A lone methionine sits on a helix at the site in question, among small and branched hydrophobic residues, with an arginine and a histidine along the same helix and a glutamate on a nearby strand. The target is the G domain of the GTPase Era from Corynebacterium glutamicum, and the binder is a 121-residue nanobody. All structures and binding changes here are computed, not measured.

Target sequence: RSGFVSFVGRPNTGKSTLTNALVGEKIAITANQPETTRHPIRGLVHRDNAQIIVVDTPGLHRPRTLLGERLNEAVKDTYADVDLIGFTVPANEKIGPGDRWILEAVRKVSPKTPILGIITKADSVSRDLVAAQLMAVHELLGGNSEVVPVSSTSGENVETLIKVMTDLLPE

Starting nanobody: EVQLVESGGGLVQPGGSLTLSCAASGFTVSTYDMAWYRQAPGKKRELVAGIFRWGIPYYADSVKGRFTISRDNAKNSVYLQMNSLRAEDTAVYYCAAIYYGGRLGDSIDYWGQGTLVTVSS

Predicted complex (target, then binder):
């Protein structure tokens, strides 16, 4: 019920906006703790009996850097310290090779870490397009991962996303 | 114990309408993705329509505009309104529920026993 979460995805998928929506709702930011993570803490989400520590995992949005230059022990240690990965895909953009590359890279580096699908900007498209993206992200992740549509600006499903993430975190 | 019980199938003429019901027990329908599938004789089971637990419906191209899926949380039931029925809609229709639990890689599928819809003149 407490743990470290990192959001990954192509640039401009709404990761920072999502983090701000999660953190900005009555949350104190904790100081960095070097022995618990190798990367800056972006924020803390505090709820009854649950704490979600959002961390920054640099290099994942740069596919060639992640695969060609920096597949090293520091990158492996970063993903070994993260308890849950939130894979972000915006509702208004098609899934493409960049998304598939990031997913493959994450799974190679951290094969045991659970991956949660997050559709950002869900309020930016019609319900039919959200349904199509839900189906596409479920298929991308292999059909066994939860996928949550959220709108960081309206707050829709943000609390539900927190509950889903909490259920996936260790005690 | 999870159960899905379909009802409302029957014989209907082309152009007619029929409403299928799926009553659920052992779980709450709003916590599952719910779907209708159908299987015609000698064919594979195919998706007809679904509704994500978020309340968002989706449809196969062959039924879009003619069929409407809905969910009634108070009755713990899912419905399929079928309008403008055609002979190719003849099939056994199955209700399905999909639960993506909190554990990595786990999903759970439950199926009903099916209800027969025959569209014939």
């Amino acid at each position: 019920r407490s743990g470290f979460v990192s959001f990954v995805g192509r640039p401009n998928t709404g990761k920072s906006t999502l983090t701000n929506a999660l953190v900005g709702e009555k949350i104190a930011i904790t100081a960095n703790q070097p022995e618990t993570t190798r990367h800056p803490i972006r924020g803390l989400v505090h709820r009854d009996n649950a704490q979600i520590i959002v961390v920054d995992t640099p290099g994942l949005h740069r596919p060639r850097t992640l695969l060609g230059e920096r597949l090293n022990e520091a990158v492996k240690d970063t993903y070994a310290d993260v308890d849950l990965i939130g894979f972000t895909v915006p509702a208004n953009e098609k899934i493409g090779p960049g998304d598939r590359w990031i997913l493959e890279a994450v799974r190679k580096v951290s094969p045991k870490t659970p991956i949660l699908g997050i559709i950002t900007k869900a309020d930016s498209v019609s319900r039919d397009l959200v349904a199509a993206q839900l189906m596409a992200v479920h298929e991308l992740l292999g059909g066994n991962s939860e996928v949550v549509p959220v709108s960081s600006t309206s707050g829709e499903n943000v609390e539900t996303l927190i509950k889903v993430m909490t259920d996936l975190l260790p005690e | 114990e999870v159960q899905l019980v379909e009802s409302g199938g029957g014989l209907v003429q082309p152009g007619g309408s029929l409403t299928l019901s799926c009553a659920a027990s052992g779980f709450t329908v709003s916590t599952y993705d719910m779907a209708w599938y159908r299987q015609a004789p000698g064919k594979k089971r195919e998706l007809v329509a679904g509704i994500f637990r978020w309340g968002i419906p989706y449809y196969a191209d062959s039924v879009k505009g003619r069929f409407t899926i809905s969910r009634d949380n108070a009755k713990n039931s899912v419905y399929l309104q079928m309008n403008s029925l055609r002979a190719e809609d003849t099939a056994v229709y199955y209700c399905a529920a999909i639960y993506y639990g909190g554990r990595l890689g786990d999903s759970i599928d439950y199926w009903g026993q099916g209800t027969l819809v025959t569209v014939s003149s």

Numbering runs sequentially along each chain rather than by an antibody scheme. Target residues are always labelled as such, and all others are the nanobody's. Each candidate is built on and compared with the best design so far, which I call the working design. Initially that is the starting nanobody, which the model cannot place on the target with confidence.

The first candidate is P57D, in CDR2, where the proline has no reliable contacts to describe. What P57D does, basically, is leave predicted binding as poor as it was. Trading a rigid ring for a negative charge still gives no dependable complex.

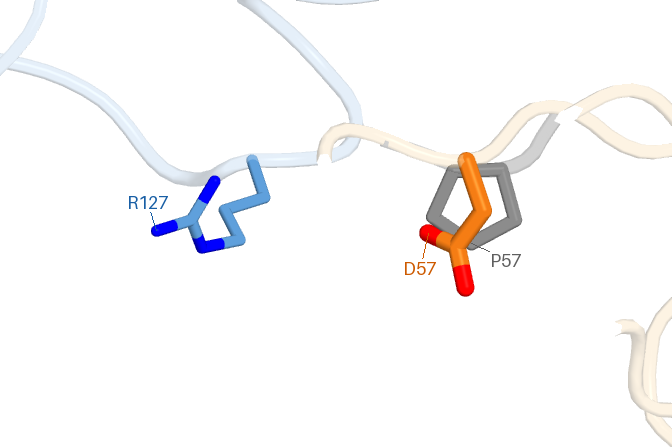
P57D is shown near target R127, with the old side chain gray, the new one orange and the target blue. Throughout, dashed lines are the polar contacts of just the one model drawn; a bond that most other predictions lack is treated as absent in the text.

Next, Y58M in CDR2 is paired with L104E in CDR3, and neither old residue has an established partner. Honestly, this mutant looks like a wash in the prediction. Its placement is just as uncertain, so the starting sequence remains the working design.

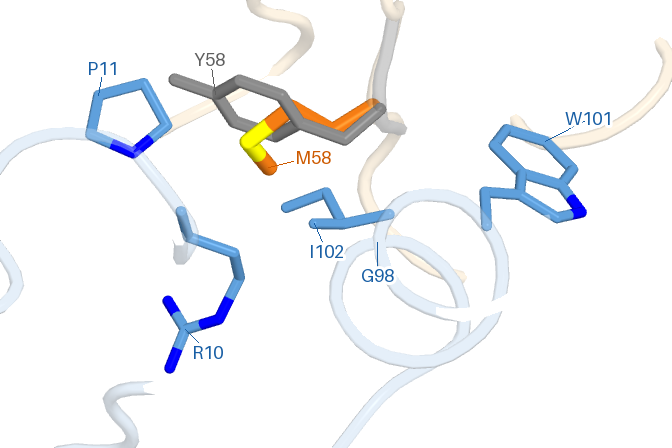
Y58M is shown with target R10, P11, W101 and I102, the old binder overlaid on the new pose.

L104F puts an aromatic ring in place of that same CDR3 leucine. Taken on its own, it appears to favor binding in the model, and it is carried forward. The nanobody now has a defined pose, with F104 against target M135. A broad ring is a good partner for methionine's flexible, sulfur-containing side chain, and plausibly offers packing that neither leucine nor glutamate supplies.

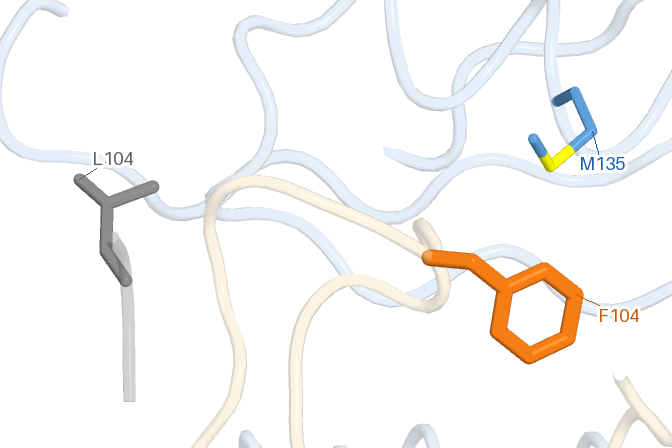
L104F is shown with target M135, the old binder overlaid on the new pose.

G101T adds a branched side chain to a CDR3 glycine whose backbone hydrogen-bonds to target H138. Judged against the working design, this variant's predicted hold is far looser. No reliable pose survives, perhaps because the loop needs glycine's small size or backbone freedom here.

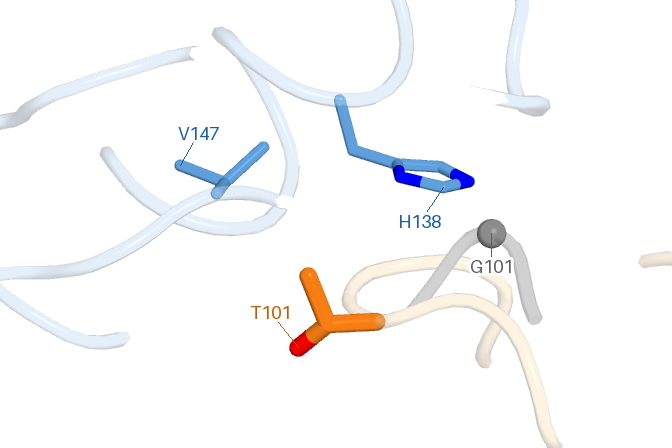
G101T is shown with target H138 and V147, the old binder overlaid on the new pose.

G101H tries histidine at the same glycine, the one bonded to target H138. This substitution probably disfavors binding, according to the model. The nanobody shifts, H101 finds no stable partner and F104 leaves target M135. In CDR2, W54 gains a backbone hydrogen bond to target R127 and packing with target N157, while I56 reaches target L134, but these gains apparently fall short. The glycine stays.

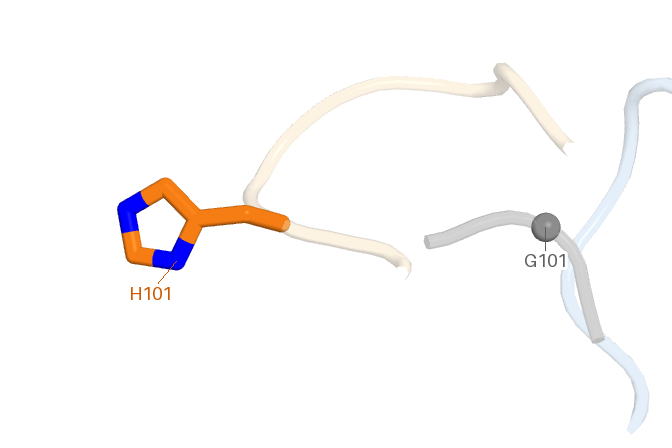
G101H is shown with the old binder overlaid on the new pose, with no target residue near enough to draw.

R103F replaces a CDR3 arginine that rests on target H138 and forms a salt bridge with target E139. The model expects binding to rise, and R103F joins L104F in the working design. F103 lies against target M135, F104 picks up target H138, and I56 meets target L134, although F52 loses target A131. G101 trades its bond to target H138 for a backbone-to-backbone hydrogen bond with target S145. The likely reading is that more nonpolar packing and a reseated loop outweigh the salt bridge.

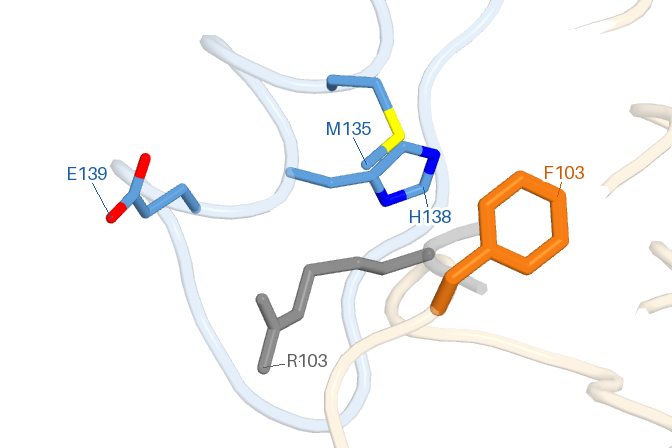
R103F is shown with target M135, H138 and E139.

Y100Q and G102S come together in CDR3. The tyrosine lies along target N144, S145 and E146, and the glycine's backbone hydrogen-bonds to target H138. What the pair does, basically, is sharply reduce predicted binding. The model no longer settles on a complex. Lost ring packing, a more restricted loop or both could be responsible.

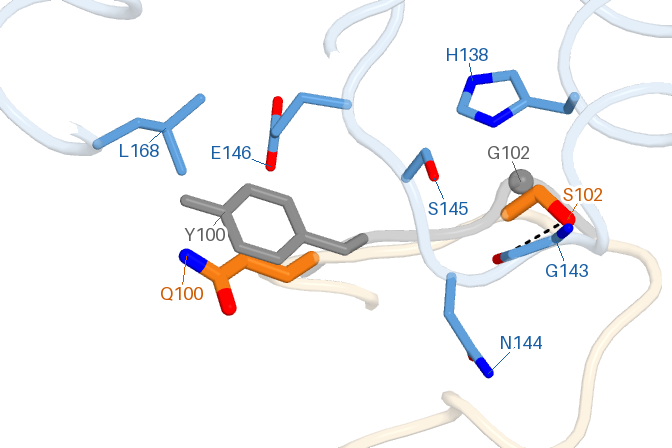
Y100Q and G102S are shown with target H138, G143, N144, S145 and E146.

G102H changes only that glycine, with its backbone bond to target H138. Honestly, the mutant looks like a big step backward in the prediction. With no trustworthy pose there are no new contacts to read, though a bulky ring may be hard to fit where the backbone comes so close to the target.

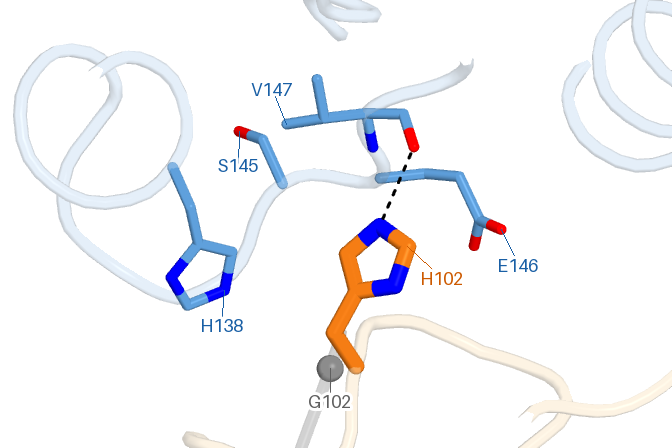
G102H is shown with target H138, S145, E146 and V147, the old binder overlaid on the new pose.

I56R is combined with Y100S. I56 in CDR2 nestles against target V130, A131 and L134, while Y100 covers target N144 through E146. Taken together, they appear to disfavor binding strongly in the model. The nanobody docks differently: R56 forms a salt bridge with target E146 and touches target V164 and L168, and S100 ends up by target R127 and V130. Arginine plausibly suits the nonpolar helix patch badly, but the missing tyrosine may matter too.

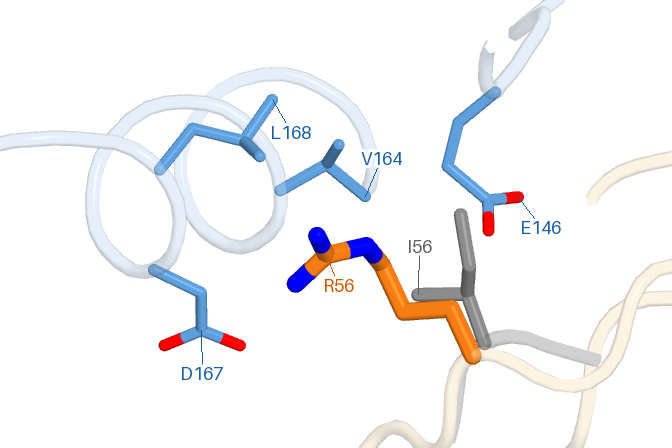
I56R is shown with target E146, V164, D167 and L168, the old binder overlaid on the new pose.

R53Y replaces the CDR2 arginine that forms a salt bridge with target E146. Against the working design, this variant's modelled hold is much looser, and its position on the target becomes uncertain. Tyrosine cannot supply the positive charge, which suggests this salt bridge matters more than the one R103 made.

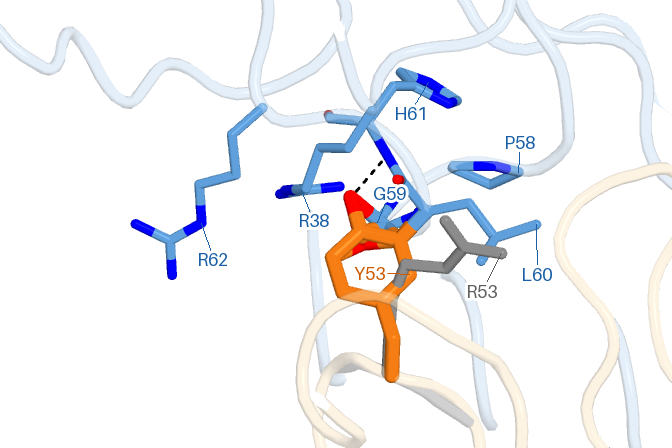
R53Y is shown with target R38 and target P58 through R62, the old binder overlaid on the new pose.

F52M changes a CDR2 ring that sits against target L134 and M135. This substitution is predicted to disfavor binding heavily, leaving no convincing complex. Methionine is hydrophobic too, so the position seems to depend on the ring's flat, rigid shape as well.

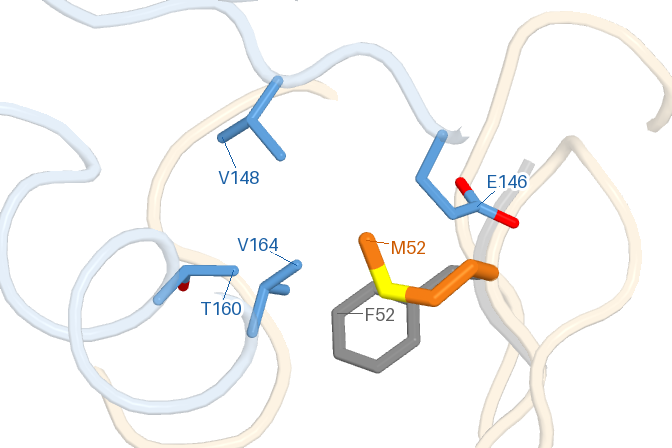
F52M is shown with target E146, V148, T160 and V164, the old binder overlaid on the new pose.

G101T comes up again, now with F103 present and the glycine bonded to the backbone of target S145. The model expects binding to fall steeply, and again cannot place the nanobody. Threonine fares badly whichever partner the glycine has, which points toward the shape of the loop itself.

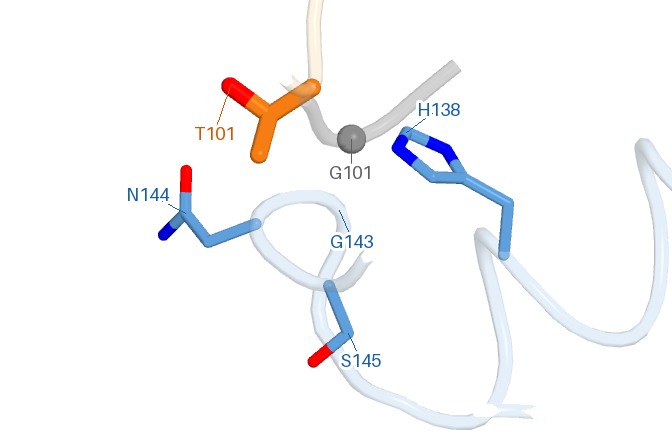
G101T is shown with target H138, G143, N144 and S145.

G102Y puts tyrosine at the neighboring glycine, whose backbone bonds to target H138. What G102Y does, basically, is reduce predicted binding. Y102 does pack against target H138, E139 and G143. F52 also gains target A131, I56 gains target R127, and the Y100 backbone bonds to target H138. However, I56 leaves target L134, Y100 leaves target E146, and G101 loses its bond to target S145. A side chain here seems to disturb the loop's seating, and tyrosine's own packing may offset that better than histidine's can.

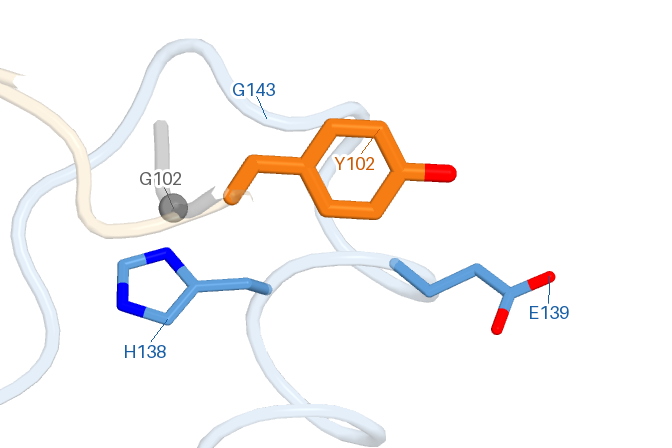
G102Y is shown with target H138, E139 and G143.

R53H and W54L alter adjacent CDR2 residues. R53 pairs with target E146, while W54 packs against target L134, V148, P149 and T160 and hydrogen-bonds to the backbone of target V147. Honestly, the computed result looks like a long step backward, with no credible pose. Histidine is shorter than arginine and mostly neutral, and leucine lacks tryptophan's breadth and ring NH, so either could be the cause.

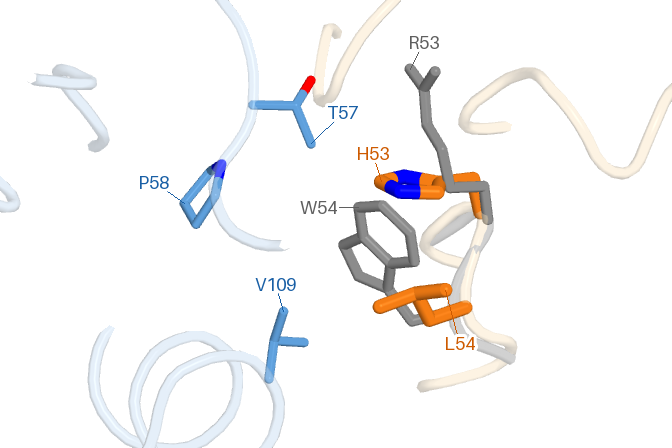
R53H and W54L are shown with target T57, P58 and V109, the old binder overlaid on the new pose.

G55Y comes with I56L. The G55 backbone hydrogen-bonds to target R127, and I56 covers target V130, A131 and L134. As a pair, they appear to disfavor modelled binding severely, and the docking becomes unreliable. Tyrosine in place of a loop glycine is the more drastic chemistry, but leucine's different branching cannot be ruled out.

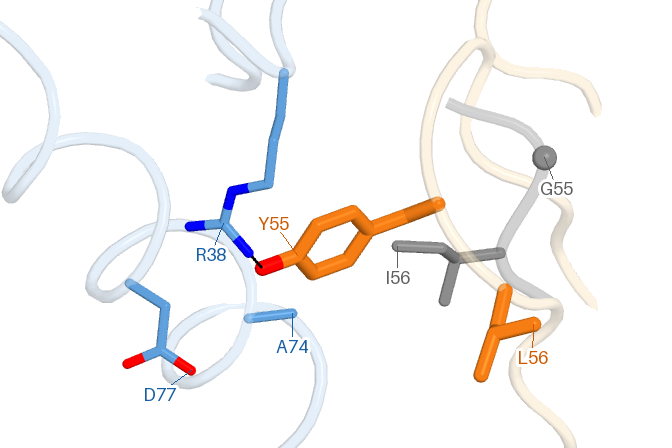
G55Y and I56L are shown with target R38, A74 and D77, the old binder overlaid on the new pose.

G55D and I56E place acids at those same positions, facing target R127 and the nonpolar patch beside it. Judged against the working design, the expected hold is far looser. No clear pose emerges, despite the nearby positive charge. The cost may lie in burying a carboxylate, in giving up the glycine, or in both.

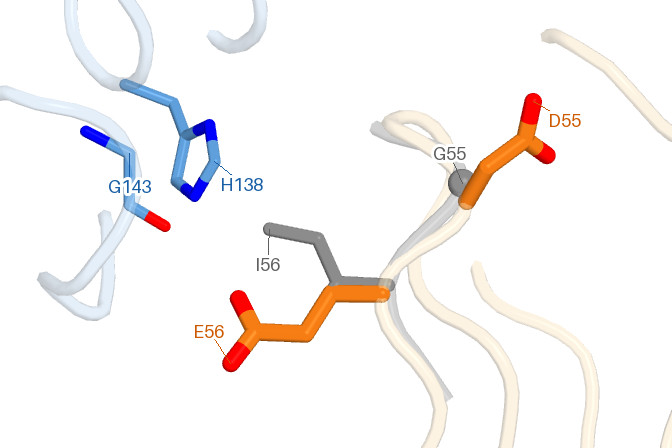
G55D and I56E are shown with target H138 and G143, the old binder overlaid on the new pose.

G55K and G101T replace glycines in CDR2 and CDR3, whose backbones bond to target R127 and S145 respectively. The combination greatly disfavors binding in the model, and yields no dependable placement. Since G101T alone does the same, this says little about lysine at position 55.

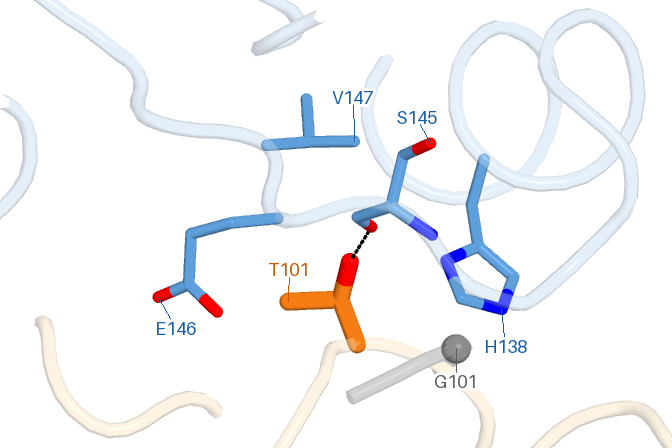
G101T is shown with target H138, S145, E146 and V147, the old binder overlaid on the new pose.

Y99H is paired with G101L in CDR3. Y99 only grazes target E146, while G101 has its backbone bond to target S145. The model expects binding to fall a long way, and the complex is again unresolved. That fits the other replacements of G101, although Y99H may contribute.

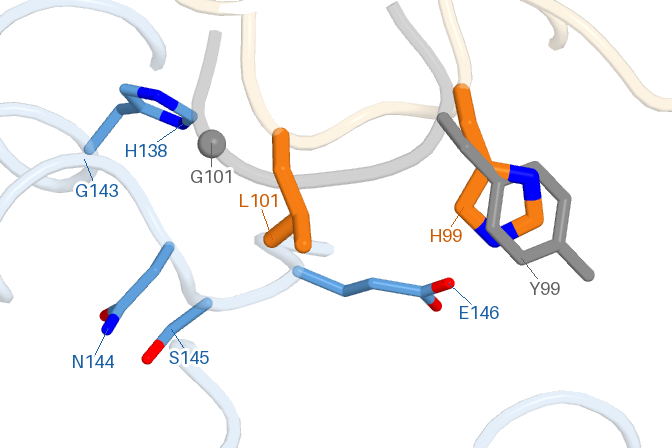
Y99H and G101L are shown with target H138, G143, N144, S145 and E146.

D33N in CDR1 is combined with Y100R in CDR3. D33 holds a negative charge close to target E146, and Y100 lies along target N144, S145 and E146. What these substitutions do, basically, is give predicted binding a large boost, and both are kept. N33 just brushes target H138, R100 packs against target N144 and E146, and S107 gains a hydrogen bond to the backbone of target G143. F104 gives up target H138 and E139. Removing an acid and adding a base near target E146 plausibly improves the electrostatics, though R100 makes no modelled salt bridge and neither substitution is tested alone.

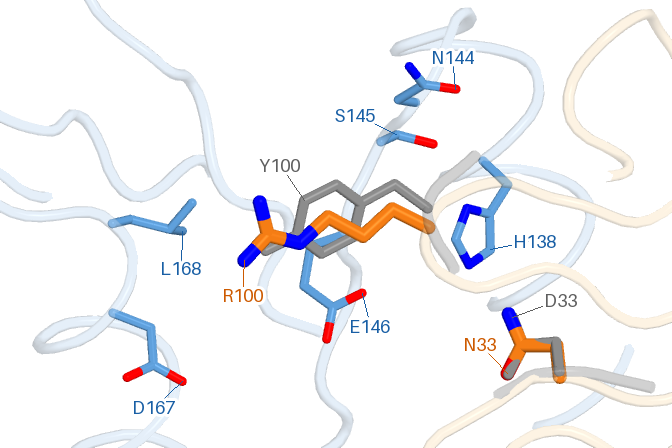
D33N and Y100R are shown with target H138, N144, S145, E146, D167 and L168.

The best design overall therefore carries D33N, Y100R, R103F and L104F. It is predicted to bind far better than the starting nanobody, with a confidently modelled interface.

Final nanobody: EVQLVESGGGLVQPGGSLTLSCAASGFTVSTYNMAWYRQAPGKKRELVAGIFRWGIPYYADSVKGRFTISRDNAKNSVYLQMNSLRAEDTAVYYCAAIYRGGFFGDSIDYWGQGTLVTVSS

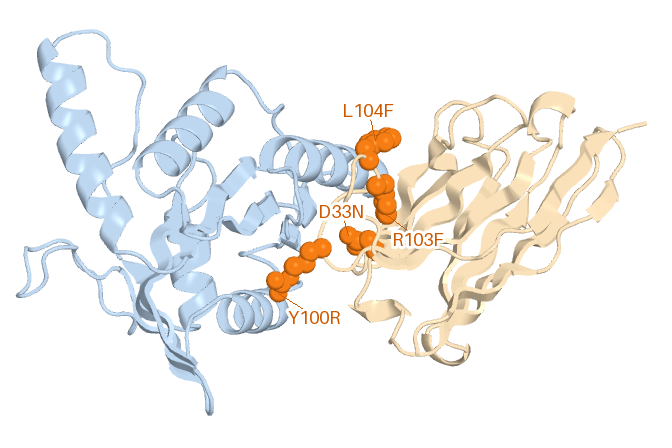
The whole final complex is shown with the target pale blue, the binder pale orange and the side chains that differ from the start as orange spheres.

What the predictions favor against this target is, first, broad nonpolar cover for the helix bearing target V130, A131, L134 and M135. The aromatic rings of F52, Y58, F103 and F104 gather around that methionine, and I56 supplies a branched hydrophobic side chain beside them. W54 spans from the helix to target V147, V148, P149 and T160, offering both a large ring and a hydrogen bond donor.

They also favor positive or neutral surroundings for target E146: arginine at 53 for the salt bridge and, as a pair, arginine at 100 with an uncharged residue at 33. Glycine is preferred at 55, 101 and 102, where the nanobody's backbone hydrogen-bonds to target R127, S145 and H138, and a small polar S107 reaches the backbone of target G143.

The things to avoid, by the same predictions, are side chains at 101 or 102, loss of the ring at 52 and loss of the charge at 53. On the less direct evidence of paired substitutions, also avoid replacing G55, shrinking W54, putting a charge at 56 or leaving an acid next to target E146.